How does a small protein grip a surface that mixes oily side chains with charges of both signs? Here leucines, methionines and a phenylalanine lie among arginines, a lysine and a glutamate, and a binder must cover the former without burying the latter unpaired. The target is NADH dehydrogenase [ubiquinone] 1 alpha subcomplex assembly factor 3 from Polymorphobacter arshaanensis.

Target: MRPKTRRAANASRRVPNALRRASSRMLKFEPQHTDALLVEGYAGRGFVVGGNVWPEGVLVSARAVWALTALDCDAFTALETAEPAIELVLIGTGSTMQRPDLALLKALQAKGWATEFMDSRAAARTYNVLVNEGRHVAAGLLAT

Starting minibinder: QDEEEAKEWIEYAKERLESYAKNYPNSFNLYGFEDFLKELIKELEESGFYDEEKEFKDFVKKVLEERRKQ

In silico complex, binder last:
Amino acid sequence: MRPKTRRAANASRRVPNALRRASSRMLKFEPQHTDALLVEGYAGRGFVVGGNVWPEGVLVSARAVWALTALDCDAFTALETAEPAIELVLIGTGSTMQRPDLALLKALQAKGWATEFMDSRAAARTYNVLVNEGRHVAAGLLAT
Amino acid sequence: QDEEEAKEWIEYAKERLESYAKNYPNSFNLYGFEDFLKELIKELEESGFYDEEKEFKDFVKKVLEERRKQ
């Protein structure tokens, strides 16, 4: 017997609360089955992602979130295995727009990712718009 | 040194502008990109790189004109 309301069942799912707390350095969590991770708000200098408070910076994609402390190439390596492949990395430079090092931008582009940079809150808003459009985007957001 | 860095930023900005115009016309024209272009132009002017500033402004105008024809 195949239910005709499968979409309605999916709409009731939530991000598992086992990883909602930002007090742990174990930072990866899984969203509930159909919803992409969004930057839901701000907390102090940090962000609210998937119902959890991240008191510092984050790297976020539709499927996963990690702590982010600096804008260097190593901070983005987790994106290399993303499925589907990331097409755009948004770089949030903190409370104001700052140009990142060109070497970083070129290194990310060499991985096949387009890059854009802006202040972190603008990057978070842009990330949410693009993820909701179905784009394969990630955002690395420095704390504000 | 400063001139070389300015040329690298101009190259980056040109690549991003063409990508914006070609690949992401509706998703890319929003946040921060215009601020970056304005900041770069201002920096070129304040640093005395007037030929590079004019060349960059002309490039931006050209790309935006070609986009409007789409």
């Amino acid at each position: 017997m195949r239910p005709k309301t499968r979409r309605a069942a999916n709409a009731s799912r939530r991000v598992p609360n086992a990883l909602r707390r930002a007090s742990s350095r174990m930072l990866k969590f899984e969203p509930q089955h159909t919803d992409a991770l969004l930057v839901e708000g701000y907390a102090g200098r940090g962000f609210v992602v998937g119902g959890n408070v991240w008191p510092e910076g984050v790297l976020v994609s539709a499927r996963a979130v990690w702590a982010l402390t600096a804008l260097d190439c190593d901070a983005f390596t987790a994106l290399e295995t993303a499925e589907p492949a990331i097409e755009l990395v948004l770089i949030g430079t903190g409370s104001t727009m700052q140009r990142p090092d060109l070497a970083l931008l070129k290194a990310l582009q060499a991985k096949g990712w387009a890059t854009e940079f802006m202040d972190s809150r603008a990057a978070a808003r842009t990330y949410n718009v693009l993820v909701n459009e179905g784009r394969h985007v990630a955002a690395g957001l420095l704390a504000t | 040194q400063d001139e070389e860095e300015a040329k690298e930023w101009i190259e980056y900005a040109k690549e991003r502008l063409e990508s914006y115009a070609k690949n992401y016309p509706n998703s890319f024209n929003l946040y921060g990109f215009e601020d970056f272009l304005k900041e770069l132009i201002k920096e070129l002017e304040e640093s005395g790189f007037y030929d590079e500033e004019k060349e960059f402004k002309d490039f931006v105008k050209k790309v935006l004109e070609e986009r409007r024809k789409q």

Every structure and every change in binding here is computed, not measured. The binder has 70 residues, so higher numbers belong to the target. Each round modifies the best design so far, called the reference.

In the starting design, Tyr12 packs against Leu102, Leu105, Gln109 and Phe117 and hydrogen-bonds to Thr115. Arg16 pairs with Glu116 and bonds to the Thr115 backbone, while Tyr24 rests on Arg135. Do Y12I, R16K and Y24M together increase binding, decrease it or leave it unchanged?

Prediction: Decreased. No reliable bound arrangement emerges. Losing the Tyr12 ring and hydroxyl may matter, but the three substitutions cannot be separated.

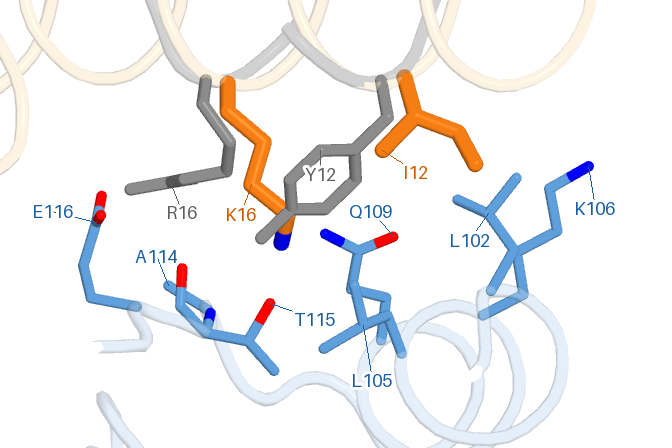
Y12I and R16K overlaid on the reference near Leu105, Thr115 and Glu116, with old side chains gray, new ones orange and target residues blue. Throughout, dashed lines are the polar contacts of just the one model drawn; some don't hold up in repeat predictions, and the text doesn't count them.

Glu8 grazes Leu102 and Lys106, while Glu39 packs on Met97 and forms a salt bridge with Arg99. How would you describe the impact of E8Y with E39R?

Prediction: Negative, most likely. The complex becomes uncertain. Arginine at 39 would face another positive charge, a plausible cause, though Tyr8 may contribute.

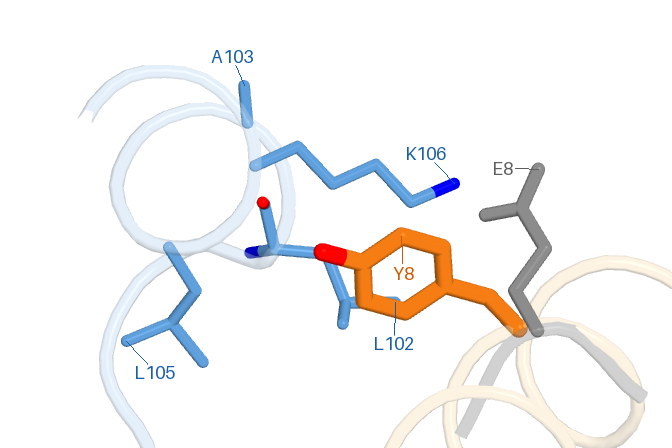
E8Y overlaid on the reference near Leu102 and Lys106.

Is Y12L alone, replacing the ring that lies against Leu102, Leu105, Gln109 and Phe117, something I'd regret ordering?

Prediction: Probably; binding gets worse. The binder finds no convincing placement. Leucine, like isoleucine, is hydrophobic but lacks tyrosine's flat face and its hydroxyl for Thr115, so oiliness alone seems insufficient.

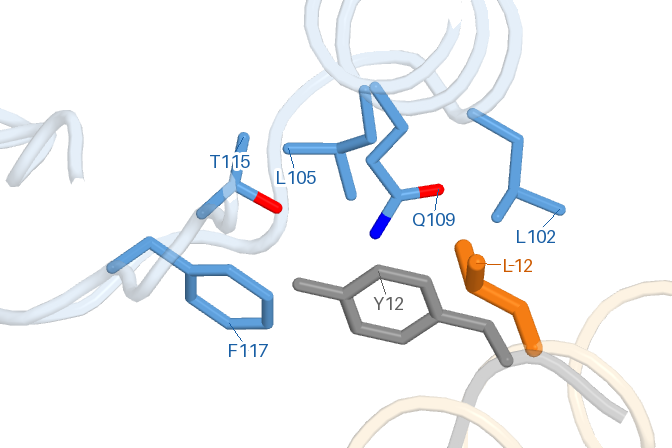
Y12L overlaid on the reference near Leu105, Thr115 and Phe117.

Does E39D, shortening the acid that meets Met97 and Arg99, reduce the binder's affinity?

Prediction: No, it raises it, and this becomes the reference. Asp39 keeps both contacts while the binder shifts position. A shorter, less flexible acid may hold the salt bridge at lower cost.

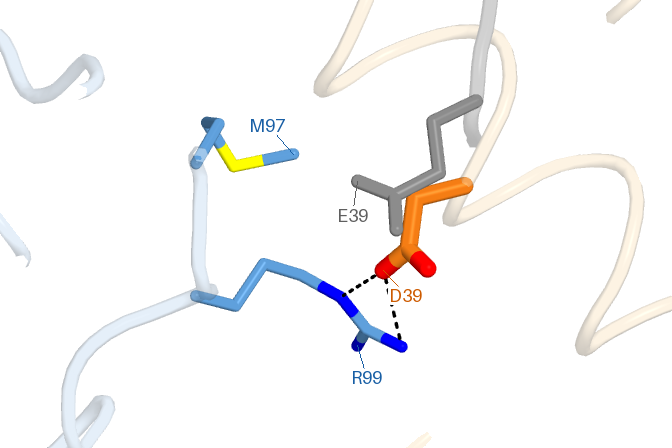
E39D beside Met97 and Arg99.

Asn29, on the second helix, has no lasting contact with the target. How would you classify the effect of N29I?

Prediction: Essentially unchanged, so the reference stays. Ile29 finds no steady partner either, leaving its hydrophobic surface apparently unused.

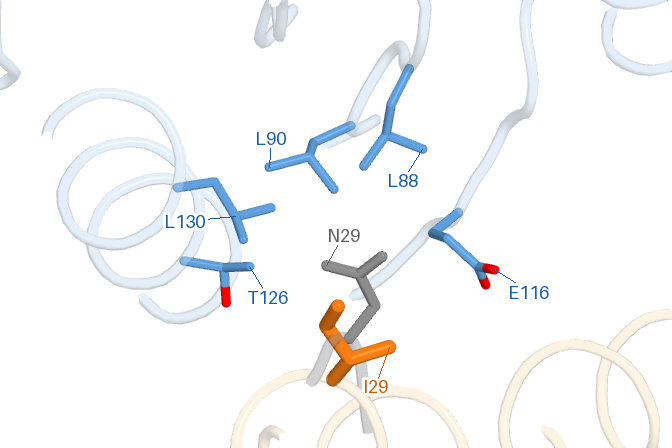
N29I with Leu88, Glu116 and Thr126.

Neither Glu15 nor Ile41 touches the target consistently. What is the impact of E15Q with I41Y?

Prediction: Positive, most likely, and both are kept. Gln15 brushes Gln109, Tyr41 makes no steady contact, and Tyr12 trades packing on Leu102 for Gln109. These small changes do not clearly explain the gain or assign it to either substitution.

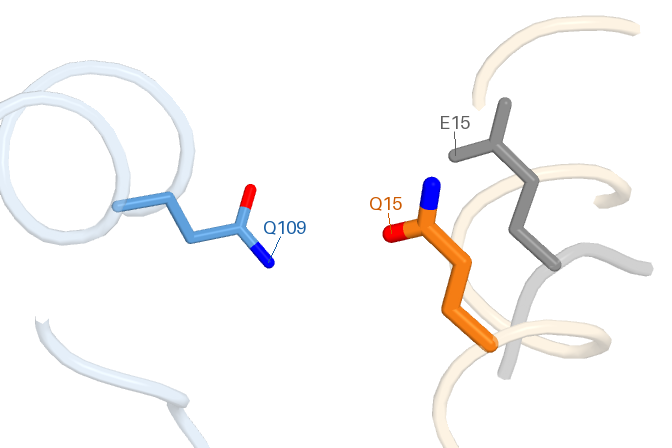
E15Q beside Gln109.

Ser19, on the first helix, also lacks a stable partner. Would I regret ordering S19R?

Prediction: No, it improves binding and joins the reference. Arg19 packs on Ala114, and Arg16 gains a hydrogen bond to the Phe117 backbone, although Asp39 leaves Met97. The longer side chain probably helps by reaching the target's strand and bringing positive charge near Glu116.

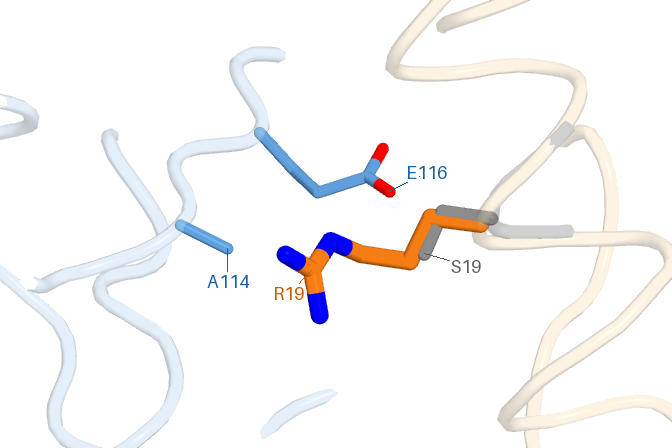
S19R with Ala114 and Glu116.

Phe28 packs against Leu88, Glu116 and Leu130. Does F28Q reduce affinity?

Prediction: Yes, sharply. No dependable complex is modelled. In this setting, a polar amide seems a poor replacement for a ring covering leucines.

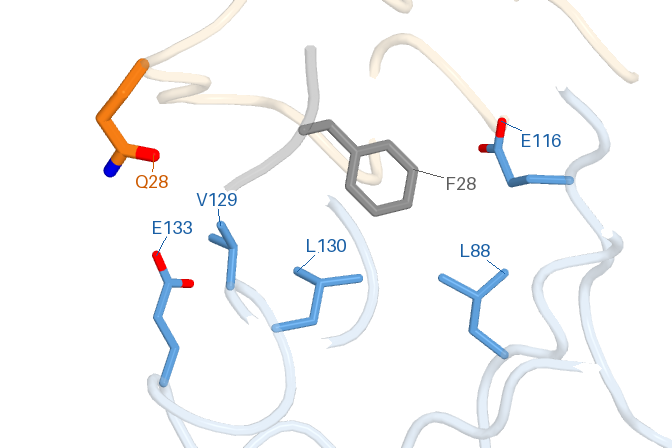
F28Q overlaid on the reference near Leu88, Glu116 and Leu130.

Glu8 now rests on Leu102 and pairs with Lys106, Phe28 still covers its leucines, and Asn29 is free. How would you classify E8D, F28Q and N29I together?

Prediction: About unchanged, and none is adopted. Asp8 keeps the contacts of Glu8 and adds packing on Lys106. Gln28 skims Thr126 and Val129, while Ile29 lightly touches Leu88 and Glu116. Isoleucine may partly replace the missing ring, though Asp8 could also help.

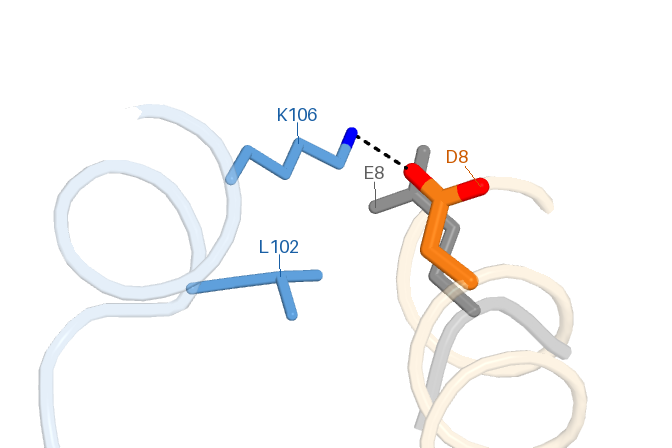
E8D beside Leu102 and Lys106.

Arg16 lies on Glu116 and bonds to the Phe117 backbone, Phe28 meets Leu88, Glu116 and Leu130, and Phe36 packs on Met97, Arg99 and Phe117. What impact do R16I, F28Y and F36M have?

Prediction: Strongly negative, most likely. The binder's placement becomes unreliable. A charge and a ring disappear and another ring gains a hydroxyl, so no single cause stands out.

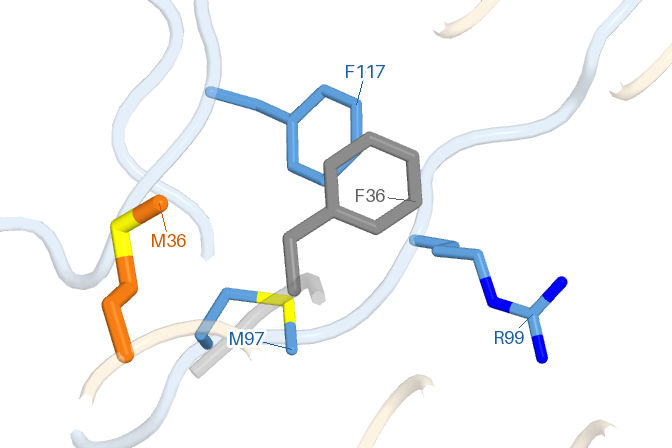
F36M overlaid on the reference near Met97, Arg99 and Phe117.

Tyr24 packs on and hydrogen-bonds to Arg135, Asn29 is unengaged, and Gly32 just reaches Met97, Phe117 and Met118. Are Y24K, N29I and G32A an order I'd regret?

Prediction: No, binding improves, and all three carry forward. Lys24 has no steady contact, Ile29 packs on Glu116 and Thr126, and Ala32 sits against Met118. Asp39 regains Met97 as Asp35 loses it, and Arg16 gives up its backbone bond. The second helix may fit more snugly, though this round cannot divide the credit.

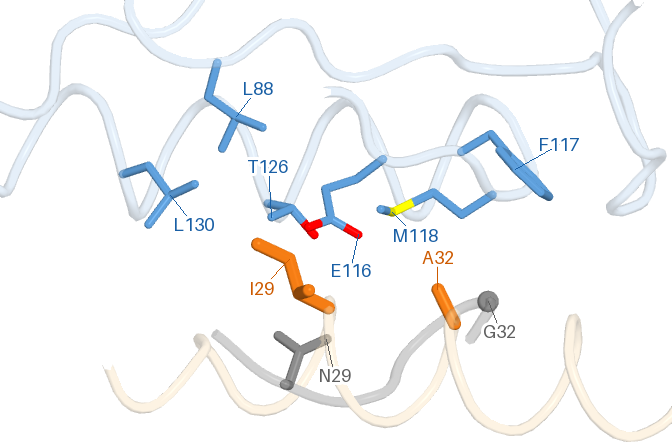
N29I and G32A with Glu116, Met118 and Thr126.

Arg16 and Arg19 now both form salt bridges with Glu116, Arg19 also rests on Ala114, and Asn26 skirts Thr126, Val129 and Leu130. Do R16Q, R19Y and N26Q reduce affinity?

Prediction: Yes, greatly. No credible binding mode remains. Removing both positive partners of Glu116 is a likely reason, although Gln26 may share the blame.

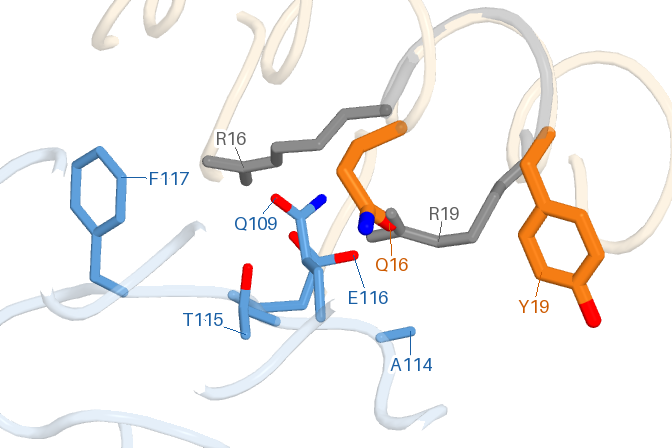
R16Q and R19Y overlaid on the reference near Ala114 and Glu116.

Ala32 packs on Met118. Does A32G increase binding, decrease it or leave it unchanged?

Prediction: Decreased. Gly32 only grazes Met118. Tyr20 loses its packing and hydrogen bond with Glu116, and Ile29 leaves Thr126, though Glu8 gains Leu102. This isolates a benefit of alanine, whose methyl group probably fills a gap and steadies the helix.

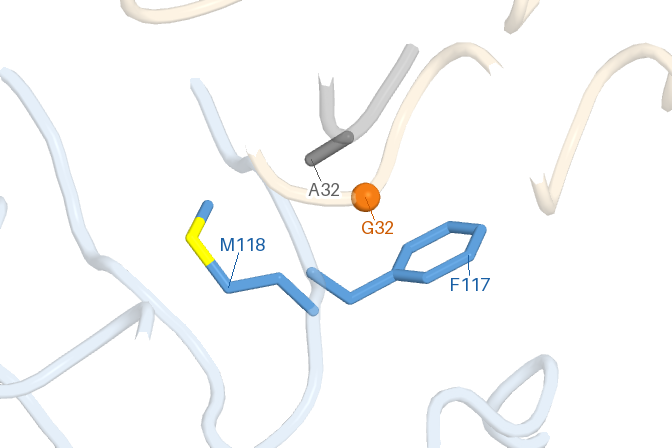
A32G beside Phe117 and Met118.

Arg16 both lies against Glu116 and pairs with its charge. How would you describe the impact of R16F?

Prediction: Very negative, most likely. The complex is no longer well defined. A ring cannot replace the salt bridge. Since the variant containing lysine also fared worse, arginine's reach and hydrogen bonding may matter too, though lysine was never tried alone.

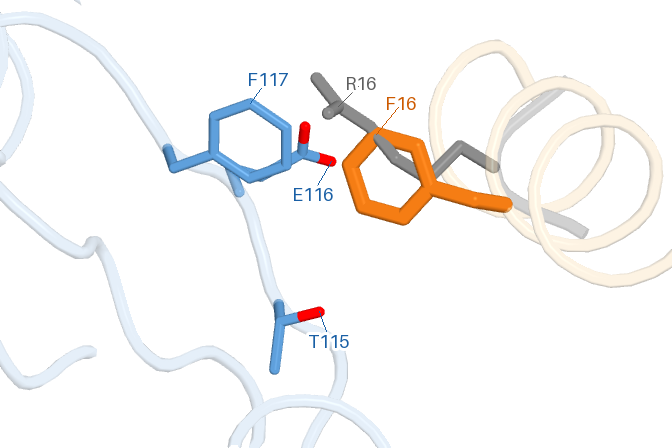
R16F overlaid on the reference near Thr115, Glu116 and Phe117.

Phe28 now packs on Arg125 and Thr126, while Tyr50, on the third helix, has no regular target contact. Would I regret F28Q with Y50E?

Prediction: Probably; binding gets much worse, with no trustworthy placement. Ile29 is present, so it does not guarantee tolerance of Gln28. The ring may be needed at its new location, or Glu50 may disturb the binder's fold.

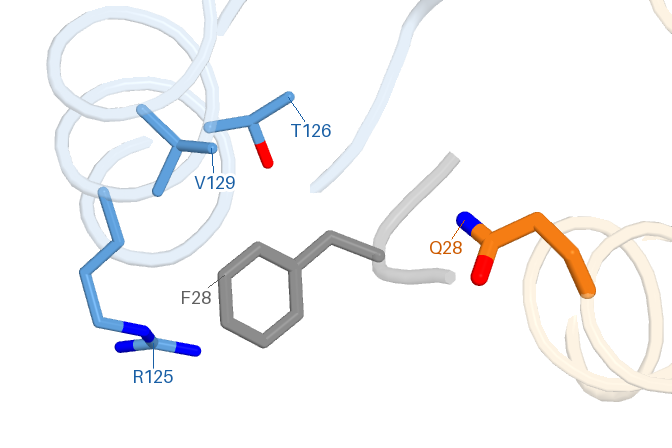
F28Q overlaid on the reference near Arg125, Thr126 and Val129.

Asn26, in a loop, lightly touches Thr126, Val129 and Leu130, and Asp58 has no steady partner on the target. Do N26S and D58E reduce affinity?

Prediction: Yes, by a wide margin. Neither new residue holds a contact, the binder shifts, and Ile29 loses Thr126. Asn26 might shape the loop, but the contacts hardly explain so large a drop.

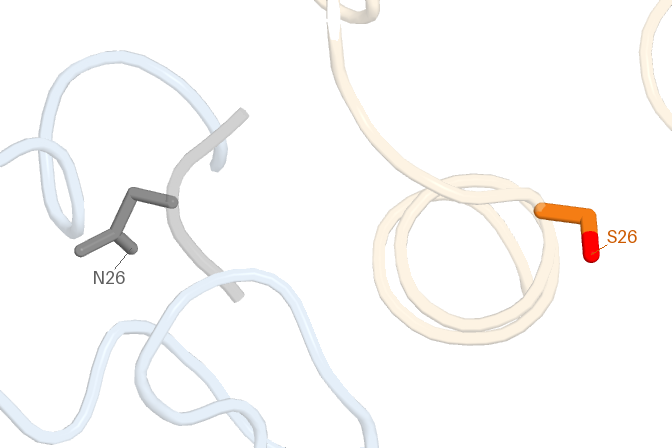
N26S with the old binder laid onto the new pose and no target residue close enough to draw.

Glu8 forms a salt bridge with Lys106. How would you classify E8D on its own?

Prediction: Virtually unchanged, so Glu8 stays. Asp8 keeps the bridge and adds packing on Leu102, suggesting that either acid serves.

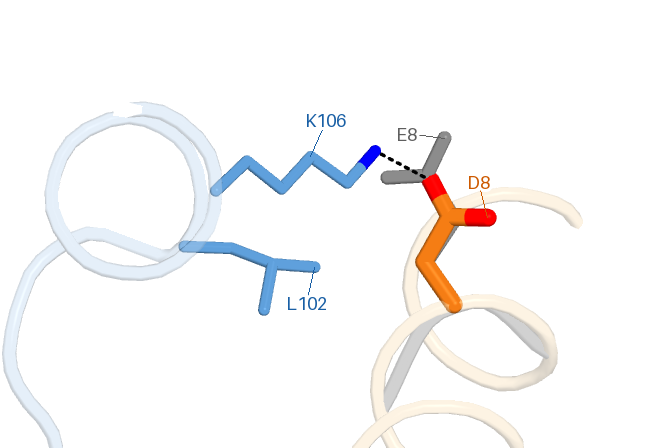
E8D with Leu102 and Lys106.

The best design comes from round 11 and carries E15Q, S19R, Y24K, N29I, G32A, E39D and I41Y. It is predicted to bind far better than the start, with a confidently modelled interface.

Final design: QDEEEAKEWIEYAKQRLERYAKNKPNSFILYAFEDFLKDLYKELEESGFYDEEKEFKDFVKKVLEERRKQ

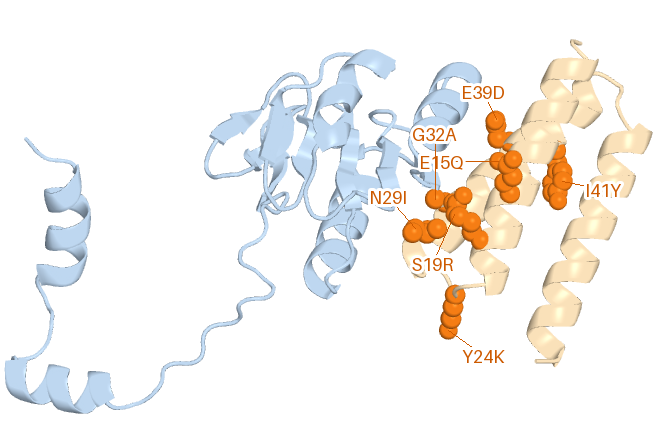
The final complex, with the target pale blue, the binder pale orange and side chains that differ from the start as orange spheres.

What does this target want from a binder? The predictions favor an aromatic center, with Trp9, Tyr12 and Phe36 gathered around Phe117, and Tyr12 also hydrogen-bonding to Thr115. Of these, only Tyr12 is tested alone. They favor Arg16 and Arg19 facing Glu116, supported by Tyr20, with Gln15 bonding to Gln109. Acids suit the positive flanks: either one at position 8 for Lys106, and Asp39 with Glu43 for Arg99. On the second helix, the models prefer Ala32 against Met118, with Phe28 and Ile29 covering Thr126.

The predictions argue against leucine at 12, an uncharged residue at 16, glycine at 32 and, in most settings, glutamine at 28. Positive charge at 39 and changes to Asn26 also look risky, though both are seen only alongside other substitutions.